# Designing a minibinder against a bacterial START-like domain-containing protein

Target sequence: MKEKFELEYLLKTSLRVLDNMIGSPSGLSEWFADNVTVRDDMYSFEWDGAIEKARLLTRKMNSKMKFKWVEDEENEDDYYFEMNIDIDPMTGIASLKIVDFGFPEDIESAKMLWEQQINDLKRIIGA

Starting binder sequence: LNPRLMTVPEMRPLLRALTARIDEQEAGIAERGATPEAVAALEDTQRFLATVFRTYRKANFEERRQ

Structure prediction before any mutation:
């Protein structure tokens, strides 16, 4: 039903800065959502006064944040979204790779949402 | 204007239109340059698309759970 899609963004920043921005509620609150809180492994993302919850499935310092929406968990669906970061030691350029799932008819809009959020991230970190 | 008052079938063509508008705005900036007015208009469209898409995702998920 939903199809996997991937995006990659190249960012002129350190891996530590990027990990702080994806790996903490305060960092995610700067660019990903209006506010982010967490209790145990359950993240609450707020957009326009509405709360959407996702469970953190995997956290690897300086590497990965993987989430599953509560709705996908409740339906026992094999969907998730994740953010992968790395840095090219030759160039010093960081990469942020997104893995997400969407219905085929929605993927273009989903990619544009990610692009808008990544543009906000670039602004915050001083791109 | 308020996607929370729209149905899933209504939001779907709106998302398509916003996507097409963003493509058009980006092409215009690439051709004519990034004036403050063009950048602001693009950012407004992007933010509206984000709001509509998040509302759509939540509503669409609820409908598909049926």
């Amino acid at each position: 039903m939903k199809e996997k899609f991937e995006l990659e963004y190249l960012l002129k920043t350190s891996l530590r800065v990027l990990d702080n921005m994806i790996g903490s509620p305060s960092g995610l609150s700067e660019w990903f959502a209006d506010n982010v809180t967490v209790r145990d492994d359950m993240y609450s993302f707020e957009w326009d006064g509405a709360i959407e919850k996702a469970r953190l499935l995997t956290r690897k310092m300086n590497s990965k944040m993987k989430f599953k929406w509560v709705e996908d968990e409740e339906n026992e669906d094999d969907y998730y979204f994740e953010m992968n970061i790395d840095i090219d030691p030759m160039t010093g350029i960081a990469s942020l790779k997104i893995v997400d799932f969407g219905f085929p008819e929605d993927i273009e809009s989903a990619k544009m949402l990610w692009e808008q959020q990544i543009n906000d991230l670039k602004r915050i970190i001083g791109a | 204007l308020n996607p929370r008052l729209m149905t899933v079938p209504e939001m779907r063509p709106l998302l398509r239109a916003l996507t097409a508008r963003i493509d058009e705005q980006e092409a215009g900036i690439a051709e004519r340059g990034a004036t403050p007015e063009a950048v602001a208009a693009l950012e407004d469209t992007q933010r509206f698309l984000a709001t509509v898409f998040r509302t759509y995702r939540k509503a669409n998920f609820e409908e598909r759970r049926q």

All structures here were modeled, and every effect on binding is a prediction rather than a measurement.

## T51F+R65K

Binder T51 hydrogen-bonded to target D48, and binder R65 formed a salt bridge with target E74. The mutant outperformed the starting binder in silico and became the parent sequence, the background for further substitutions until another mutant surpassed it. F51 lay against D48, while K65 kept the bridge. Added aromatic packing may have helped, but neither substitution was tested alone.

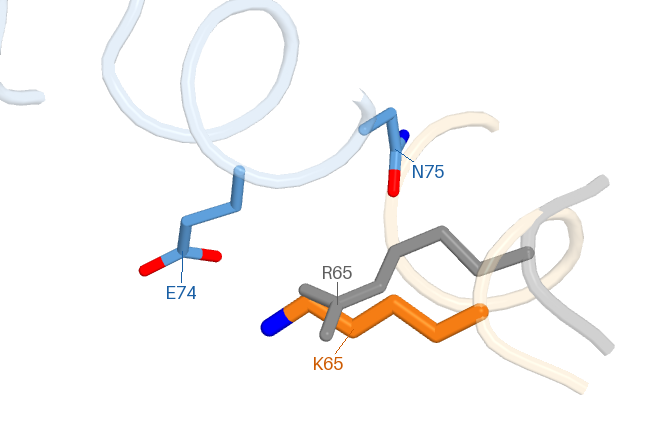
R65K near target E74 and N75, with the old side chain gray, the new one orange and target residues blue. Dashes in these pictures mark polar contacts in a single prediction; the description keeps to bonds found in a majority of the models.

## R4P+R54E

Binder R4, in a loop, hydrogen-bonded to the backbone of target D48, while R54, in helix 2, rested against target W47 and L113. The pair was predicted to be strongly deleterious, and the binder could not be placed reliably. Proline cannot donate that hydrogen bond, and glutamate brings negative charge toward target E52, so either could have contributed.

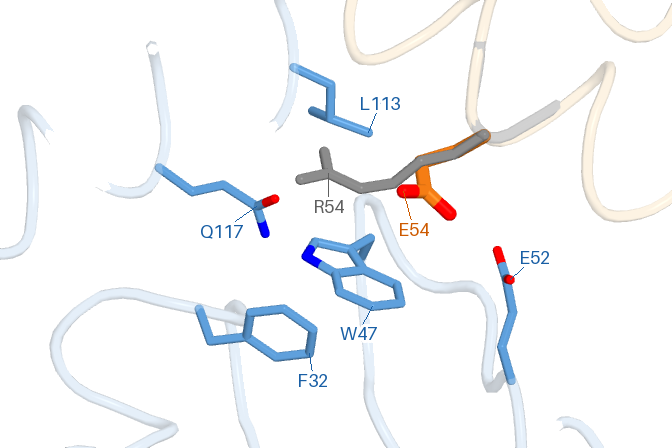
R54E overlaid on the parent pose, near target W47, E52 and L113.

## Q46H+K65N

Binder Q46 contacted target Q116, and binder K65 paired with target E74. This mutant underperformed badly in silico. H46 still met Q116, but N65 had no steady partner, and binder T19 and R57 also lost interactions. Removing a positive charge beside an acidic patch was one plausible cost.

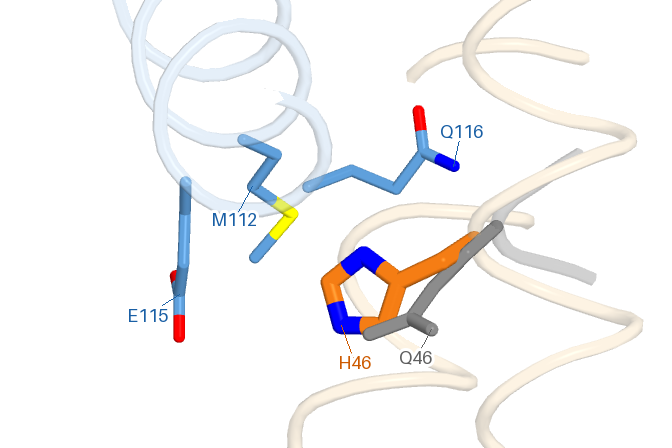
Q46H beside target M112, E115 and Q116.

## K58M+R64H

Binder K58 grazed target I51, while binder R64 bridged to target D72 and D77 near the like-charged K2. Together the substitutions were predicted to be deleterious. M58 settled against target E52 and H64 against target F103, packing that apparently did not repay the lost salt bridges.

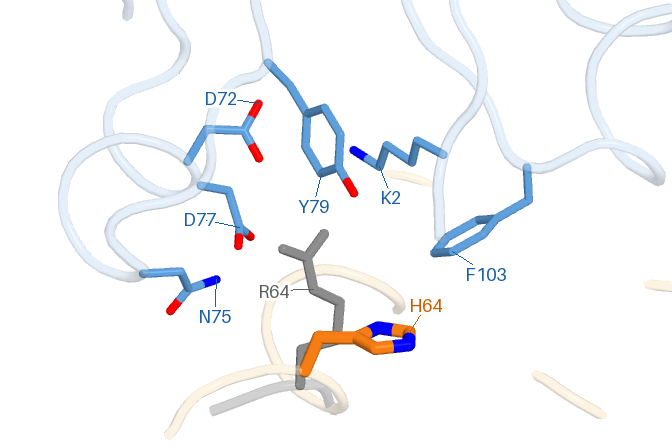
R64H among target K2, D72, D77 and F103.

## T19M

In binder helix 1, T19 touched target E108 and M112 and hydrogen-bonded to S109. Methionine greatly underperformed in silico, leaving the binding mode uncertain. Its longer side chain lacks a hydroxyl and may also have crowded the target helix.

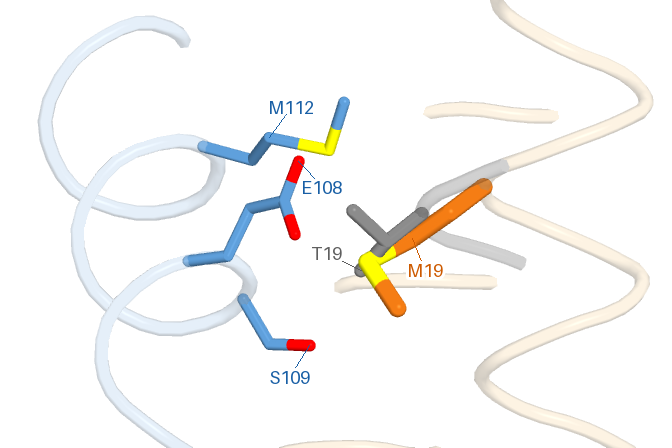
T19M with target E108, S109 and M112.

## R4H+N60D

Binder R4 reached the backbone of target D48, and binder N60 brushed target F103 and D106. The predicted effect was deleterious. H4 made no lasting contact, and D60 only skimmed F103. Histidine was probably too short for the hydrogen bond, and aspartate may have been repelled by D106.

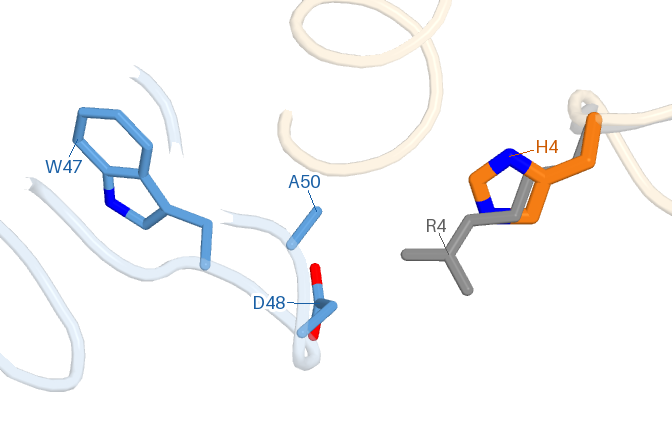
R4H near target W47, D48 and A50.

## R4T+R16N

This mutant replaced two binder arginines: R4, bonded to the target D48 backbone, and R16, at the fringe of target E105. It underperformed the parent sequence in silico. Neither new residue held a contact, and losing two positive charges probably weakened the predicted attraction to this acidic target.

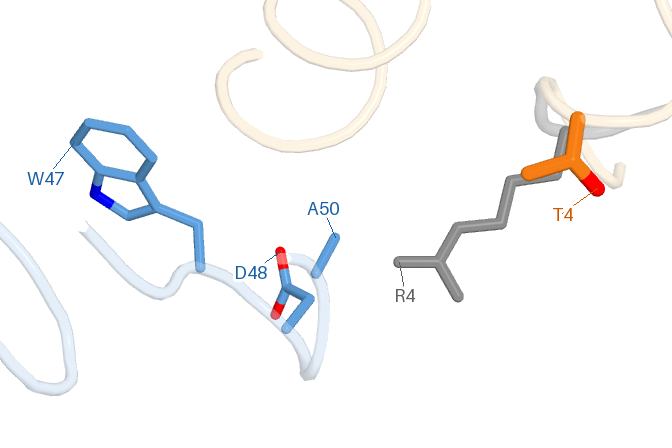
R4T near target W47, D48 and A50.

## L15Y+F53M

Binder L15 scarcely reached target S109, whereas binder F53 sat against target S109, A110 and L113. The combination was predicted to be highly deleterious, and no dependable complex emerged. Losing the ring's broad packing surface was a likely cause, although the bulkier Y15 could also have interfered.

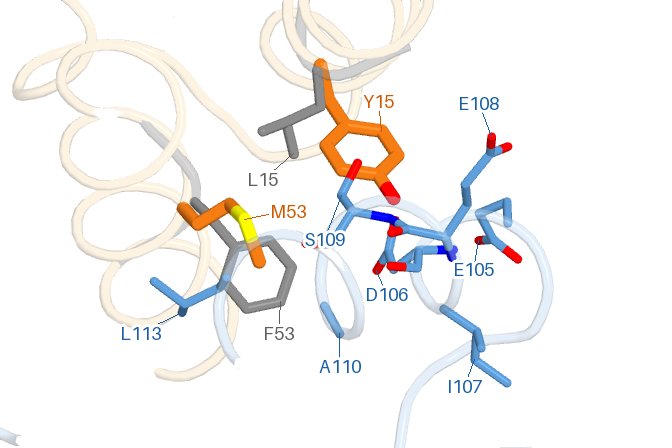
L15Y+F53M overlaid on the parent pose, near target S109, A110 and L113.

## R64S

Binder R64, the salt-bridge partner of target D72 and D77, was next changed alone. Serine underperformed by a wide margin in silico and gave no reliable placement. This position seemed to need arginine's reach, its charge, or both.

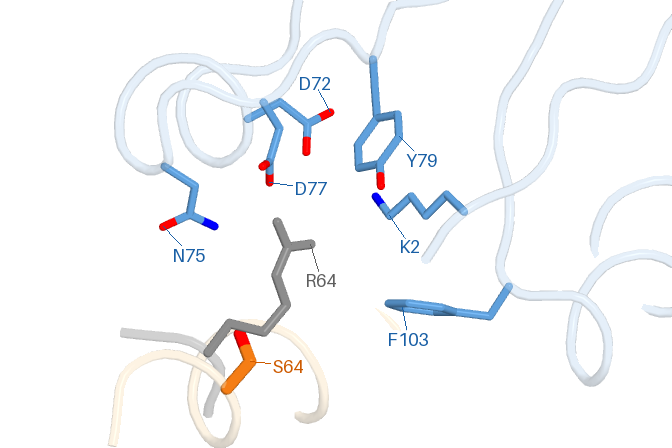
R64S among target K2, D72, D77 and F103.

## N60G

Binder N60 made only glancing contact with target F103 and D106. Glycine was predicted to be deleterious. G60 had no steady partner, but so small a loss explained little; glycine's flexibility may instead have destabilized helix 2.

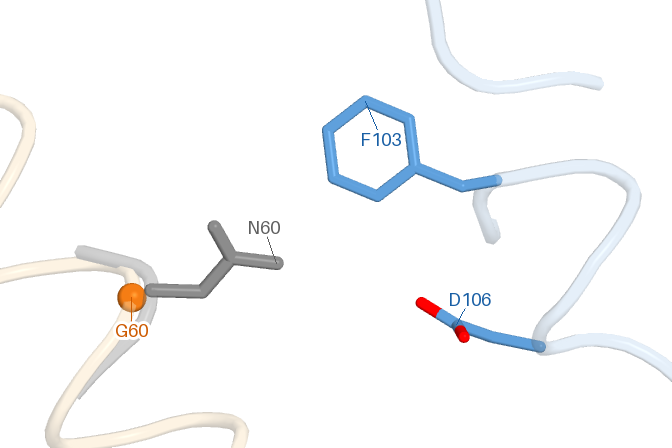
N60G beside target F103 and D106.

## L15E+N60I

Both binder residues were peripheral, L15 near target S109 and N60 near target F103 and D106. In silico, the mutant underperformed severely and could not be positioned with confidence. The original light contacts did not explain this. Possibly E15 was repelled by nearby target acids, or nonpolar I60 suited D106 poorly.

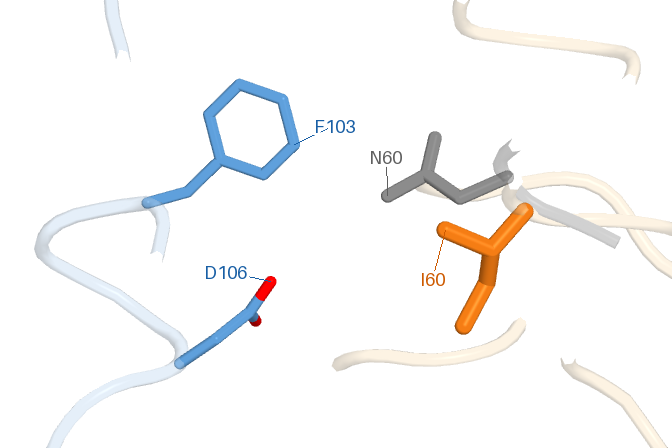
N60I overlaid on the parent pose, beside target F103 and D106.

## L49W

In binder helix 2, L49 touched only target M112. Tryptophan was predicted to be strongly beneficial and entered the parent sequence. W49 spread across target S109, M112, L113 and Q116, so its large ring probably covered surface that leucine had left open.

Elsewhere, binder K58 gained a salt bridge to target E52, and binder F61 reached target K2 and F103. Binder T19 lost its hydrogen bond, and binder R57 left target E52 and W69, suggesting that those interactions were dispensable here.

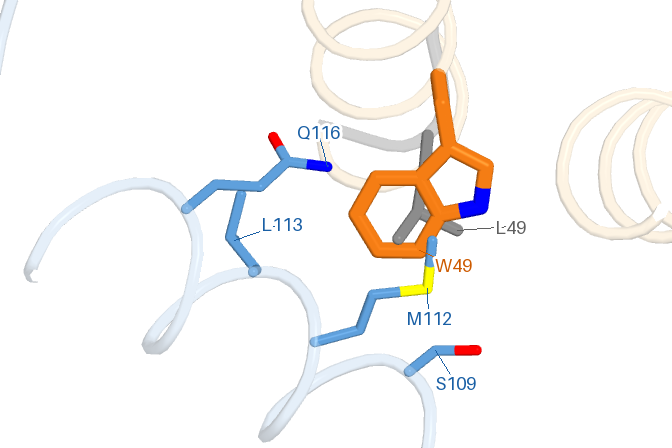
L49W against target S109, M112, L113 and Q116.

## T19V+Y56F

Binder T19 now leaned on target M112, while binder Y56 both contacted and hydrogen-bonded to target D106. Removing both hydroxyls was predicted to be deleterious. V19 kept its contact, but F56 hardly reached D106, making the lost tyrosine hydrogen bond the likelier explanation.

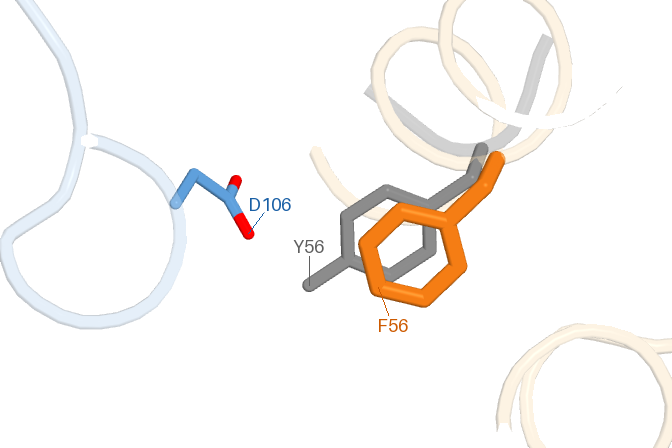
Y56F beside target D106.

## W49L+F61R

Binder W49 covered target S109, M112, L113 and Q116, and binder F61 met target K2, E71 and F103. The mutant markedly underperformed in silico. L49 retained only M112, and binder K58 lost its salt bridge, although R61 formed bridges to target E52 and E71. Given the L49W result, losing tryptophan probably dominated, leaving the effect of R61 unclear.

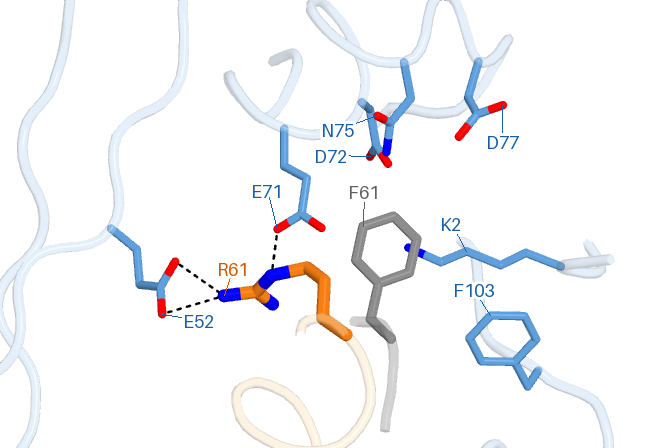
F61R among target K2, E52, E71 and F103.

## W49T

Here binder W49 alone was replaced, at its seat between target S109 and Q116. A large deleterious effect was predicted. T49 had no persistent contact, and the interactions that binder K58 and F61 had gained with tryptophan disappeared. Like leucine, threonine seemed too small to span this surface.

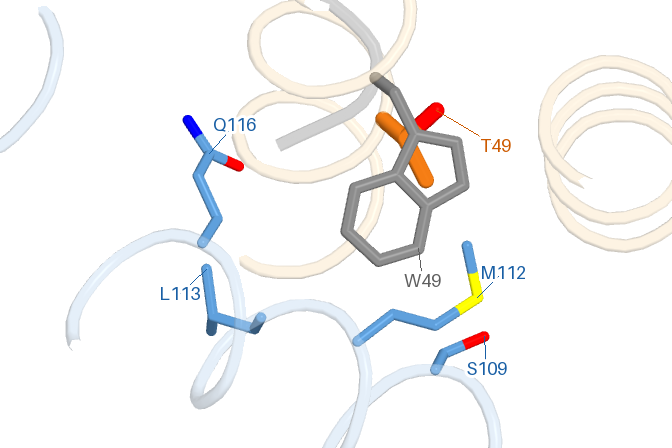
W49T with target S109, M112, L113 and Q116.

## E43I+R54Y

Binder E43 lightly touched target R123, and binder R54 lay along target W47 and L113. This pair heavily underperformed in silico, yielding no trustworthy arrangement. A rigid tyrosine may have fitted poorly where flexible, cationic arginine had lain, though removing the acid near R123 could also have mattered.

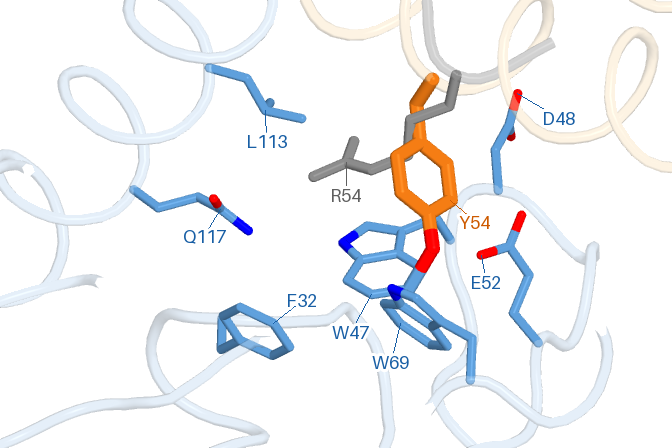
R54Y overlaid on the parent pose, near target W47, E52 and L113.

## F61D+K65R

Binder F61 contacted target K2, E71 and F103, and binder K65 rested on target N75. The mutant outperformed the parent sequence in silico, and both substitutions were kept. D61 formed a salt bridge with K2, R65 touched E71 and N75, and binder N60 gained a hydrogen bond to target D106. Together these apparently outweighed the lost aromatic packing and the like-charge approach of D61 to D106.

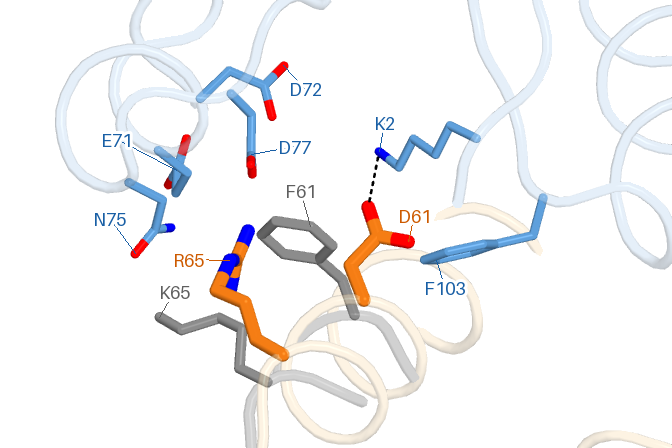
F61D+K65R among target K2, E71, N75 and F103.

## T51F+L49W+F61D

The best design overall carried these three substitutions, with position 65 back at its original arginine. It far outperformed the starting binder in silico, and its interface was modeled with confidence.

Final binder sequence: LNPRLMTVPEMRPLLRALTARIDEQEAGIAERGATPEAVAALEDTQRFWAFVFRTYRKANDEERRQ

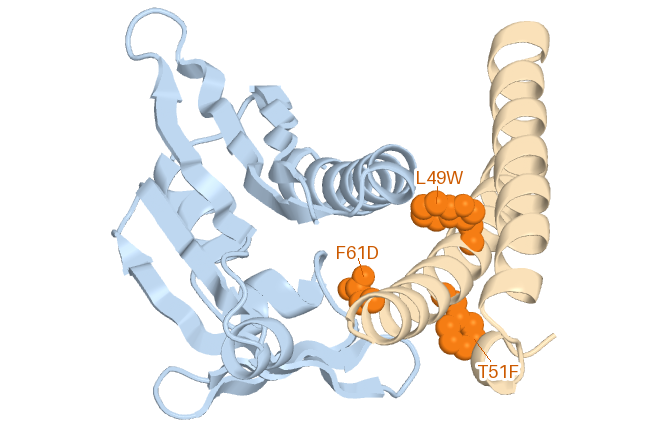
The final complex, with the target pale blue, the binder pale orange and the substituted side chains W49, F51 and D61 as orange spheres.

## What this target wants from a binder

The predictions favored broad packing on the target helix from S109 to Q116. Tryptophan at binder position 49 had the clearest support, flanked by aromatic F53 and by T19, I22 and Q46. Long, cationic binder R54 lay against target W47 and L113, with aromatic binder F51 against target D48.

Around this core, the models favored polar partners: binder R4 for the target D48 backbone, Y56 and N60 as donors to target D106, K58 for target E52, and D61 for target K2. Arginine suited binder position 64, where it finally met target F103 and E105, and a long basic residue suited position 65.

Single substitutions argued against smaller residues at binder position 49, methionine at 19, glycine at 60 and serine at 64. Paired substitutions suggested, less directly, avoiding the loss of binder R4, R54, the F53 ring or the Y56 hydroxyl.